# Editing a minibinder against flavin reductase

The target is a bacterial flavin reductase. Its site for the binder consists mostly of loops, where exposed backbone groups lie among hydrophobic and polar side chains.

Target sequence: MVKIGIILGSVREGRNGKAVADWALDKAAGFNKDIEASYELVDLADYDLPFLGKVPTEGQQKAISDWSEKIASFDGYIFITAEYNHGVAGAFKNALDFLKPEFKNKAVGFIGYGGLGAARSIENLRVVVAEQGLASVQRTVNLSLMTDFLNMSEFTPAEFHDAELIELLDQLLSWSKALKSIR

Starting minibinder, 91 residues: EKVKLNAQGVTLEVKDGKAKVDGKEIKAEDAKKIFEELAKKFREEGFKYVEAALDNHPKLSVQDAEGRFIQVYVKDNEVKAKAWPESEIHG

Predicted structure:
């Protein structure tokens, strides 16, 4: 069995990523494969992390420890990411910068939403996670703010994204199991 | 406030949350056909960022010459529309 963390990598008010995460959980629950898996949503907004390099308060030190422990508990991940200025959202990058051994010899898949479905943000993330020892699968899901949302707020994904997500899950579970075998 | 787009003799107007094609409001029952035809005309005319979803949640989007993003969509059996300046498009 592999444990998969679905990481919601946005903290802004009114974020579109929550509906995307709920959709991913729903589709994953219906996905039938020989590899047994469990899924858990991890919301970055639940962790009051300081900027890396600042002296943390006691509450912030607990948030850092809790973040590390939660992330370390998974065998693989789905990163749900927006795109700010063609890059990774600052809060998400900061959160990832607290981690490295937690990711070693594990797998990740990306779901992007935003301009060009956050394709540029995702490609930035591939470089980041490679340094962290996290293997990113080839398939992504790229959601358009214009065709997968109404009024940039209501998530109404085009039907063809279902098949793309299933392919991502298939790759992710296979790689997560393989990499777990060497840990 | 009012956005007007012309492609191959067809005019799309967006004002006050509503869309008209050649002066006529778009009925929700006709939206998929109209969105498909408009997307084709906008692409052929060279408009940028033309996208359409013609499934259960019909949508058409396009960027106008001033850089605004326009979406026309069906919600609650009503055709609605909105325009945003490029600077307001966020993830």

All structures and outcomes here are predictions from models, and none has been checked by experiment.

The binder lays its strands and adjoining loops against the target stretch from S144 to E159. Residues numbered above 91 always belong to the target, and lower numbers belong to the binder unless stated otherwise. Each candidate is made from, and compared with, the working design, meaning the best design so far.

## Candidate 1: N56F+G91L

How would you describe the impact of N56F+G91L on binding?

Prediction: Negative, most likely. Loop residue N56 hydrogen-bonds to target E159, and the backbone of terminal G91 bonds to target R12. Phenylalanine cannot make the first bond, and leucine adds bulk at a flexible end. Either could matter, but the candidate cannot be placed reliably on the target.

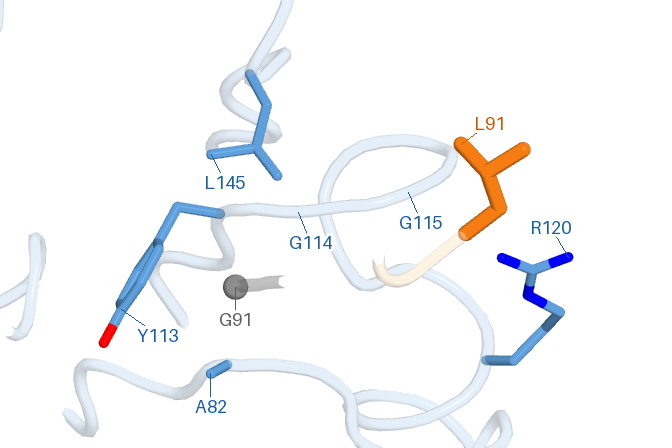
G91L overlaid on the earlier pose near target Y113, G114 and G115, with the old residue gray, the new one orange and the target blue. Each close-up shows one of several predicted models, with close polar atoms joined by dashes; the text follows the consensus of the predictions, so the two can differ.

## Candidate 2: D55I+K82Q

Does D55I+K82Q raise, lower or preserve binding to the target?

Prediction: Lowers it. Loop residue D55 hydrogen-bonds to the backbone of target E159, while strand residue K82 only grazes N151. Isoleucine has no polar group to take over from aspartate, a plausible cost, though the new contacts are uncertain.

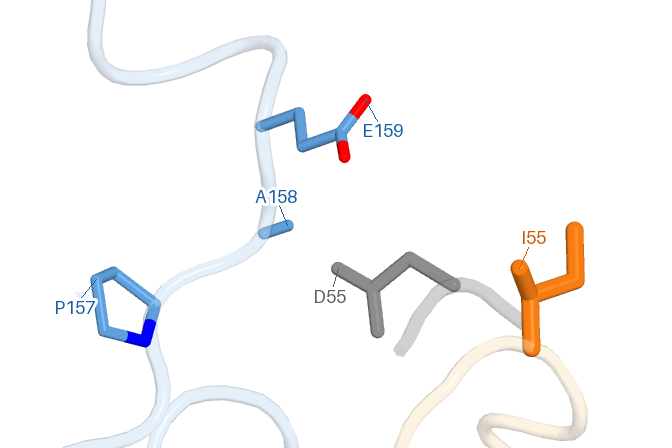
D55I beside target P157, A158 and E159.

## Candidate 3: D55M+K59L

I need a binder at least as good as the working design. Does D55M+K59L clear that bar?

Prediction: No, it falls short. From its strand, K59 hydrogen-bonds to the backbone of target T147 and to both backbone and side chain of T156, while lying along T147 to L150. The edits remove hydrogen-bonding groups at both 55 and 59. That may explain the result, but no dependable pose emerges to confirm it.

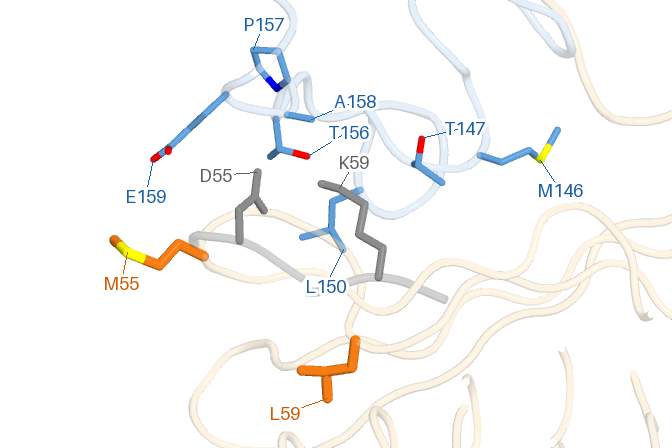
D55M+K59L with target T147, L150, T156 and E159.

## Candidate 4: H57L+K59A

What impact does H57L+K59A have on binding?

Prediction: Negative, most likely. Loop residue H57 rests against target T156, which K59 also engages. Changing both may leave that threonine poorly held, although the candidate's position on the target is unresolved.

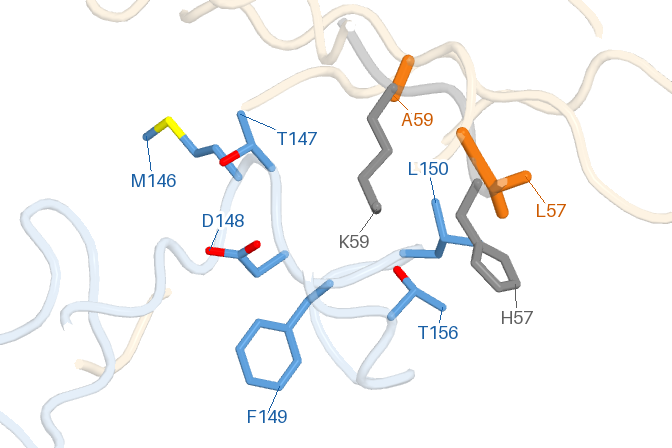
H57L+K59A near target T147, L150 and T156.

## Candidate 5: E51D+Q71Y

Indicate whether E51D+Q71Y raises, lowers or preserves binding.

Prediction: Lowers it. Both positions lie on strands. E51 hydrogen-bonds to target S144 and touches T147, while Q71 bonds to the backbone of M146, F149 and N151. Aspartate has less reach, and tyrosine cannot reproduce an amide's arrangement of donor and acceptor. Without a trustworthy pose, both remain possible causes.

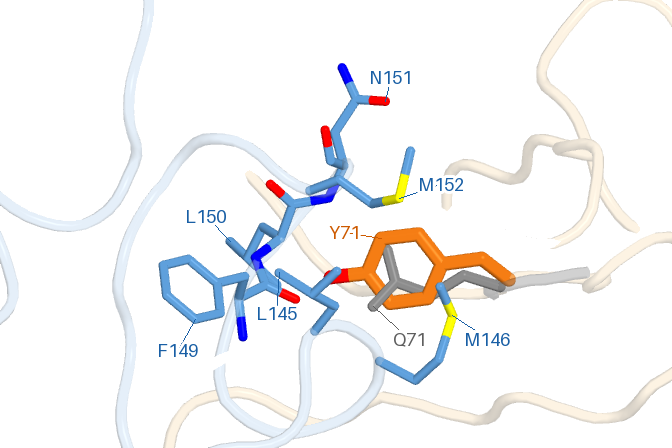
Q71Y superimposed on the earlier pose, beside target M146, F149 and N151.

## Candidate 6: K59A+L60V

Is the K59A+L60V variant at least as good a binder as the working design?

Prediction: Yes, it roughly matches it, though the starting design stays in place. Alanine gives up the lysine's hydrogen bonds and only brushes target M146. Its strand neighbor at 60 makes no lasting target contact as either leucine or valine. The contacts do not explain this tolerance. It casts suspicion on H57L in candidate 4, unless L60V compensates here.

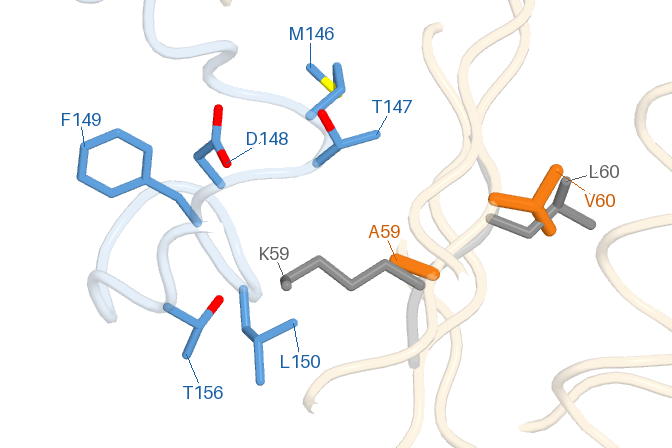
K59A+L60V with target M146 to L150 and T156.

## Candidate 7: D55L+I89L

How would you describe the effect of D55L+I89L on binding?

Prediction: Negative, most likely. Leucine cannot keep the bond from D55 to the target E159 backbone, and I89L reshapes a loop side chain that rests on M152. The new arrangement is uncertain. Three hydrophobic replacements of D55 have now fared worse, suggesting that its polarity matters, though each comes with a second edit.

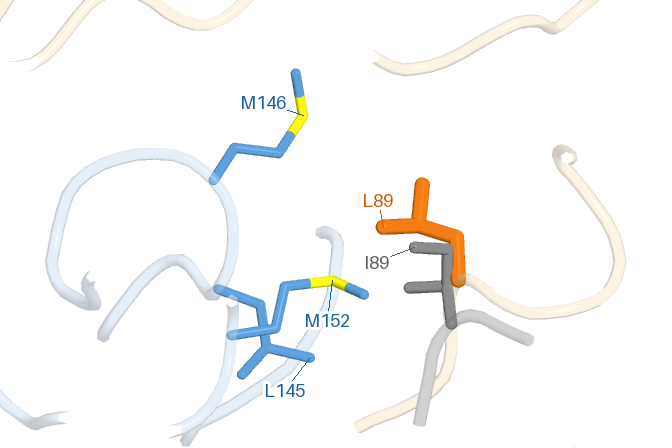
I89L near target L145, M146 and M152.

## Candidate 8: S61V+K82A

Does S61V+K82A raise, lower or preserve binding?

Prediction: Raises it greatly, and this becomes the working design. Strand position 61 touches target M146 before and after, but valine offers the methionine a nonpolar surface in place of a hydroxyl. A82 settles against N151, which the long, charged lysine hardly met. Binder Y49 also gains contact with M146, while E51 loses its bond to S144. Better hydrophobic packing is a likely reason, with the share of each edit unknown.

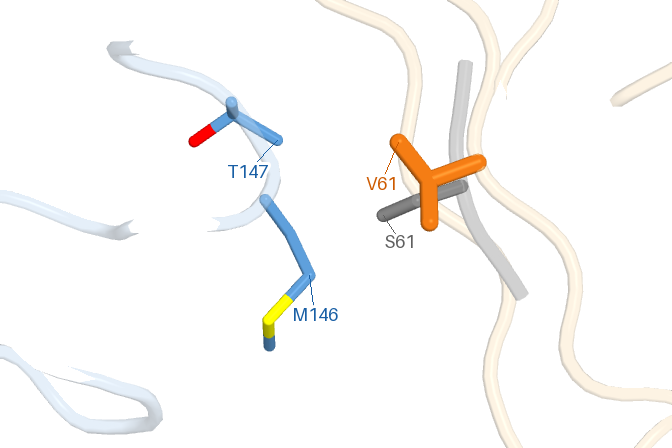
S61V beside target M146 and T147.

## Candidate 9: F69T+Y73W

I need binding at least equal to the working design's. Does F69T+Y73W deliver it?

Prediction: No, it falls far short. On their shared strand, T69 still touches target M146, and W73 keeps L150 while adding N151. Binder K75 gains packing against E154, but K59 loses F149 and A82 loses N151. Threonine may cover the methionine less well than a phenyl ring, or the larger tryptophan may disturb neighboring contacts.

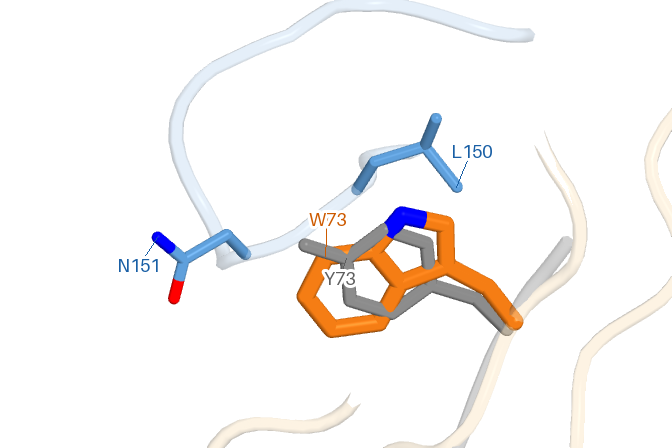
Y73W beside target L150 and N151.

## Candidate 10: I34V+K59R

What is the impact of I34V+K59R on binding?

Prediction: Negative, most likely. Helix position 34 has no stable target contact in either form. Arginine keeps the bonds to the target T147 and T156 backbones, but loses the lysine's packing and its bond to the T156 side chain. Binder V61 gains T147 as K75 leaves L150. Keeping the positive charge appears insufficient, though I34V could also act through the fold.

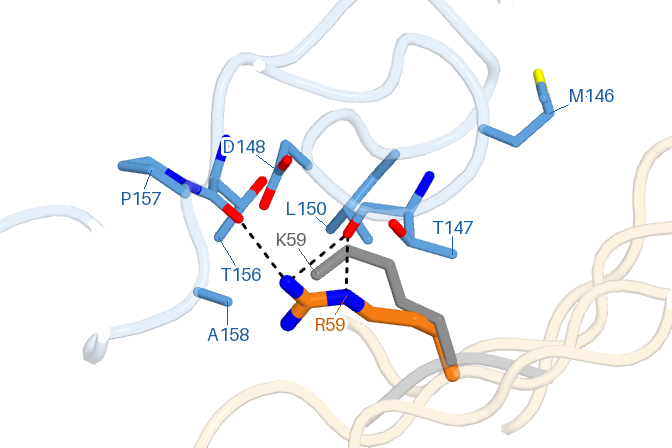
K59R with target T147, L150 and T156.

## Candidate 11: K59N+W84Q

Indicate whether K59N+W84Q raises, lowers or preserves binding.

Prediction: Lowers it sharply. N59 holds target T147 but no longer reaches T156 or L150. At strand position 84, glutamine keeps the tryptophan's contact with M152 and adds a hydrogen bond to N151. Binder E51 gains bonds to S144 and T147. These additions apparently fail to offset the lost reach at 59, the lost aromatic surface at 84, or both.

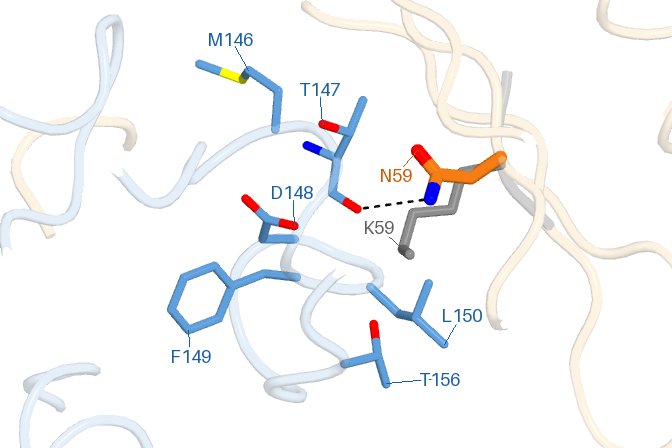
K59N with target M146 to L150 and T156.

## Candidate 12: K59H+E88L

Does K59H+E88L clear the bar for binding set by the working design?

Prediction: No, it misses by a wide margin. Histidine retains only packing against target T147. In the loop, E88 skims M152, whereas L88 finds no steady partner. Binder K75 loses L150, although Q71 gains L150 and W84 gains M146. A rigid ring may fit poorly at 59, and the leucine may be left exposed.

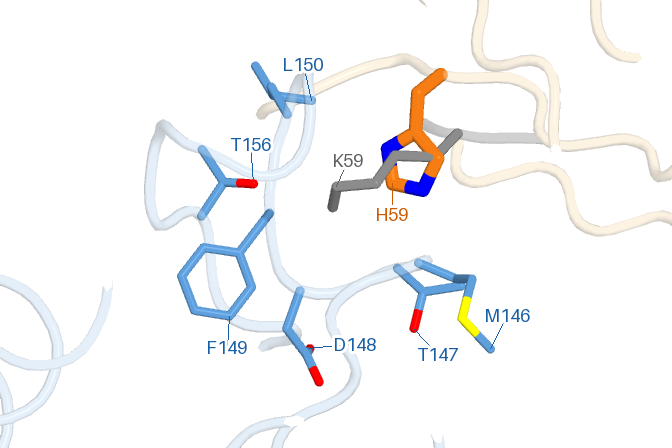
K59H near target T147, L150 and T156.

## Candidate 13: K15E+N56K

How would you describe the impact of K15E+N56K on binding?

Prediction: Negligible, most likely, and neither edit is kept. Strand position 15 has no consistent target contact before or after. K56 trades the asparagine's hydrogen bond to target E159 for a glancing touch, with no salt bridge despite the opposite charges. That hydrogen bond therefore seems dispensable.

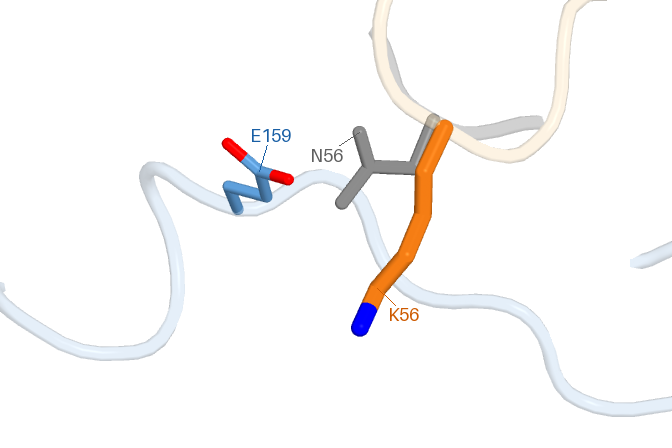
N56K beside target E159.

## Candidate 14: Q71Y+K75F

Does Q71Y+K75F raise, lower or preserve binding?

Prediction: Lowers it greatly. Q71Y removes the amide that bonds to the target loop's backbone. Along the same strand, K75 lies against target L150 and forms a salt bridge with E154, which phenylalanine cannot do. No reliable pose results. Both candidates with Q71Y fare worse, which implicates it without isolating it.

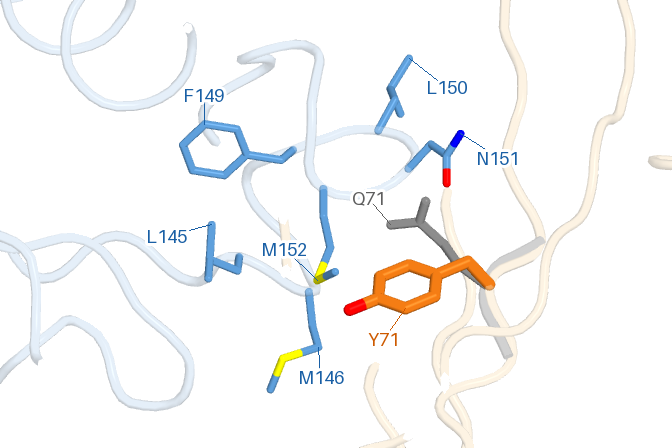
Q71Y laid onto the earlier pose, with target M146, F149, L150 and N151.

## Candidate 15: K59Y+A82H

I need a binder no weaker than the working design. Does K59Y+A82H qualify?

Prediction: No, it falls short. Tyrosine touches target T147 but makes none of the lysine's hydrogen bonds, while H82 keeps the alanine's contact with N151. Binder I89 gains L145, but Y49 loses M146 and K75 loses L150. The two rings may shift the binder away from some of its hydrophobic partners.

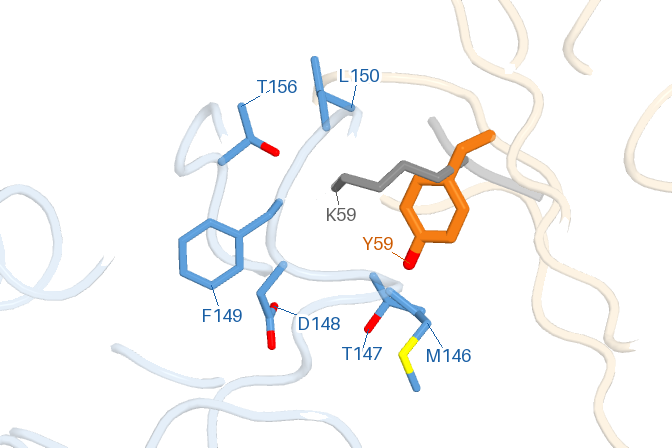
K59Y with target M146 to L150 and T156.

## Candidate 16: K59I+E88Y

What effect does K59I+E88Y have on binding?

Prediction: Negligible, most likely, so the working design stands. Isoleucine loses the lysine's hydrogen bonds but still lies against target T147 and L150. Y88, like the glutamate, scarcely meets M152. Binder A53 gains T147, while D55 loses its E159 bond and I89 loses M152. Nonpolar packing may make up for the missing bonds.

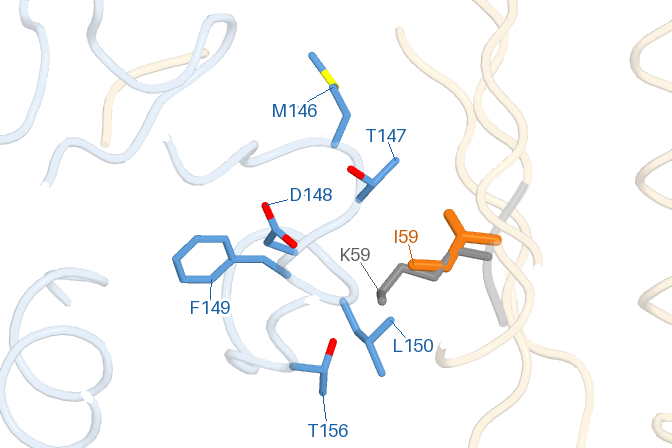
K59I near target T147, L150 and T156.

## Candidate 17: K59S+Y73I

Indicate whether K59S+Y73I raises, lowers or preserves binding.

Prediction: Lowers it sharply. Serine is probably too short to span target T147 and T156, and Y73I removes the ring resting on L150. Since the similarly small alanine is tolerated at 59 in candidate 6, Y73I is the likelier cause, but the modelled complex is too uncertain to show this.

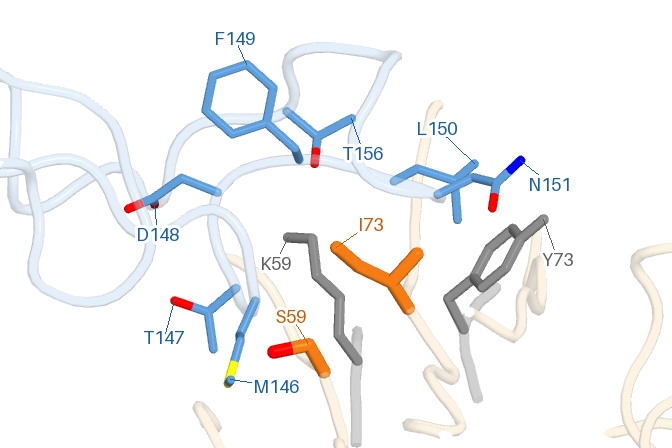
K59S+Y73I with target T147, L150, N151 and T156.

## Candidate 18: A53V+W84F

Is the A53V+W84F variant at least as good a binder as the working design?

Prediction: Yes, it far surpasses it, and both edits are kept. At strand position 53, valine packs against target T147, which alanine only grazed. F84 keeps an aromatic face on M152 and adds N151. Binder K59 loses F149, and D55 comes close to the like-charged E159. A closer fit at 53, 84 or both probably outweighs these costs.

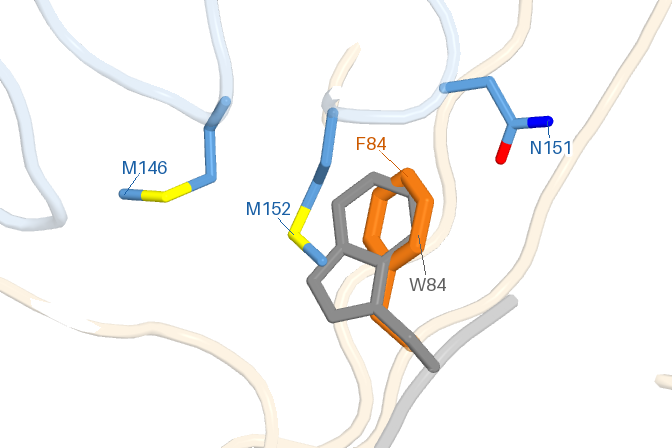
W84F with target M146, N151 and M152.

## The resulting design: A53V+S61V+K82A+W84F

Candidate 18 is the best overall and is predicted to bind far better than the start, with a confidently modelled interface.

Final sequence: EKVKLNAQGVTLEVKDGKAKVDGKEIKAEDAKKIFEELAKKFREEGFKYVEAVLDNHPKLVVQDAEGRFIQVYVKDNEVKAAAFPESEIHG

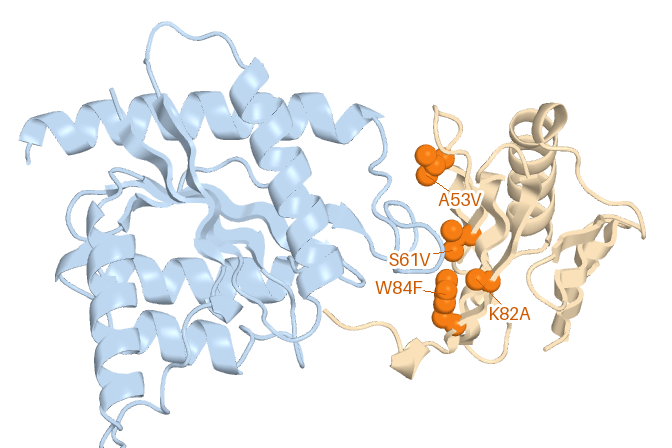
The final complex, with the target pale blue, the binder pale orange and the side chains that differ from the start as orange spheres.

## What this target wants from a binder

The predictions favor closely fitting nonpolar side chains along the binder's strands: V53 against target T147, V61 with Y49 and F69 around M146, Y73 on L150, a small A82 against N151, and an aromatic F84 over N151 and M152. The edits come in pairs, so individual contributions are inferred.

They also favor keeping polar groups that meet the target's backbone, especially the amide of Q71 and probably D55, along with the salt bridge from K75 to target E154. Lysine gives position 59 the broadest contacts, yet candidates with alanine or isoleucine there hold level, so its hydrogen bonds appear optional.

The predictions lean against rings at 59, tyrosine at 71, hydrophobic replacements at 55, and giving up the aromatic side chains at 69, 73 or 84.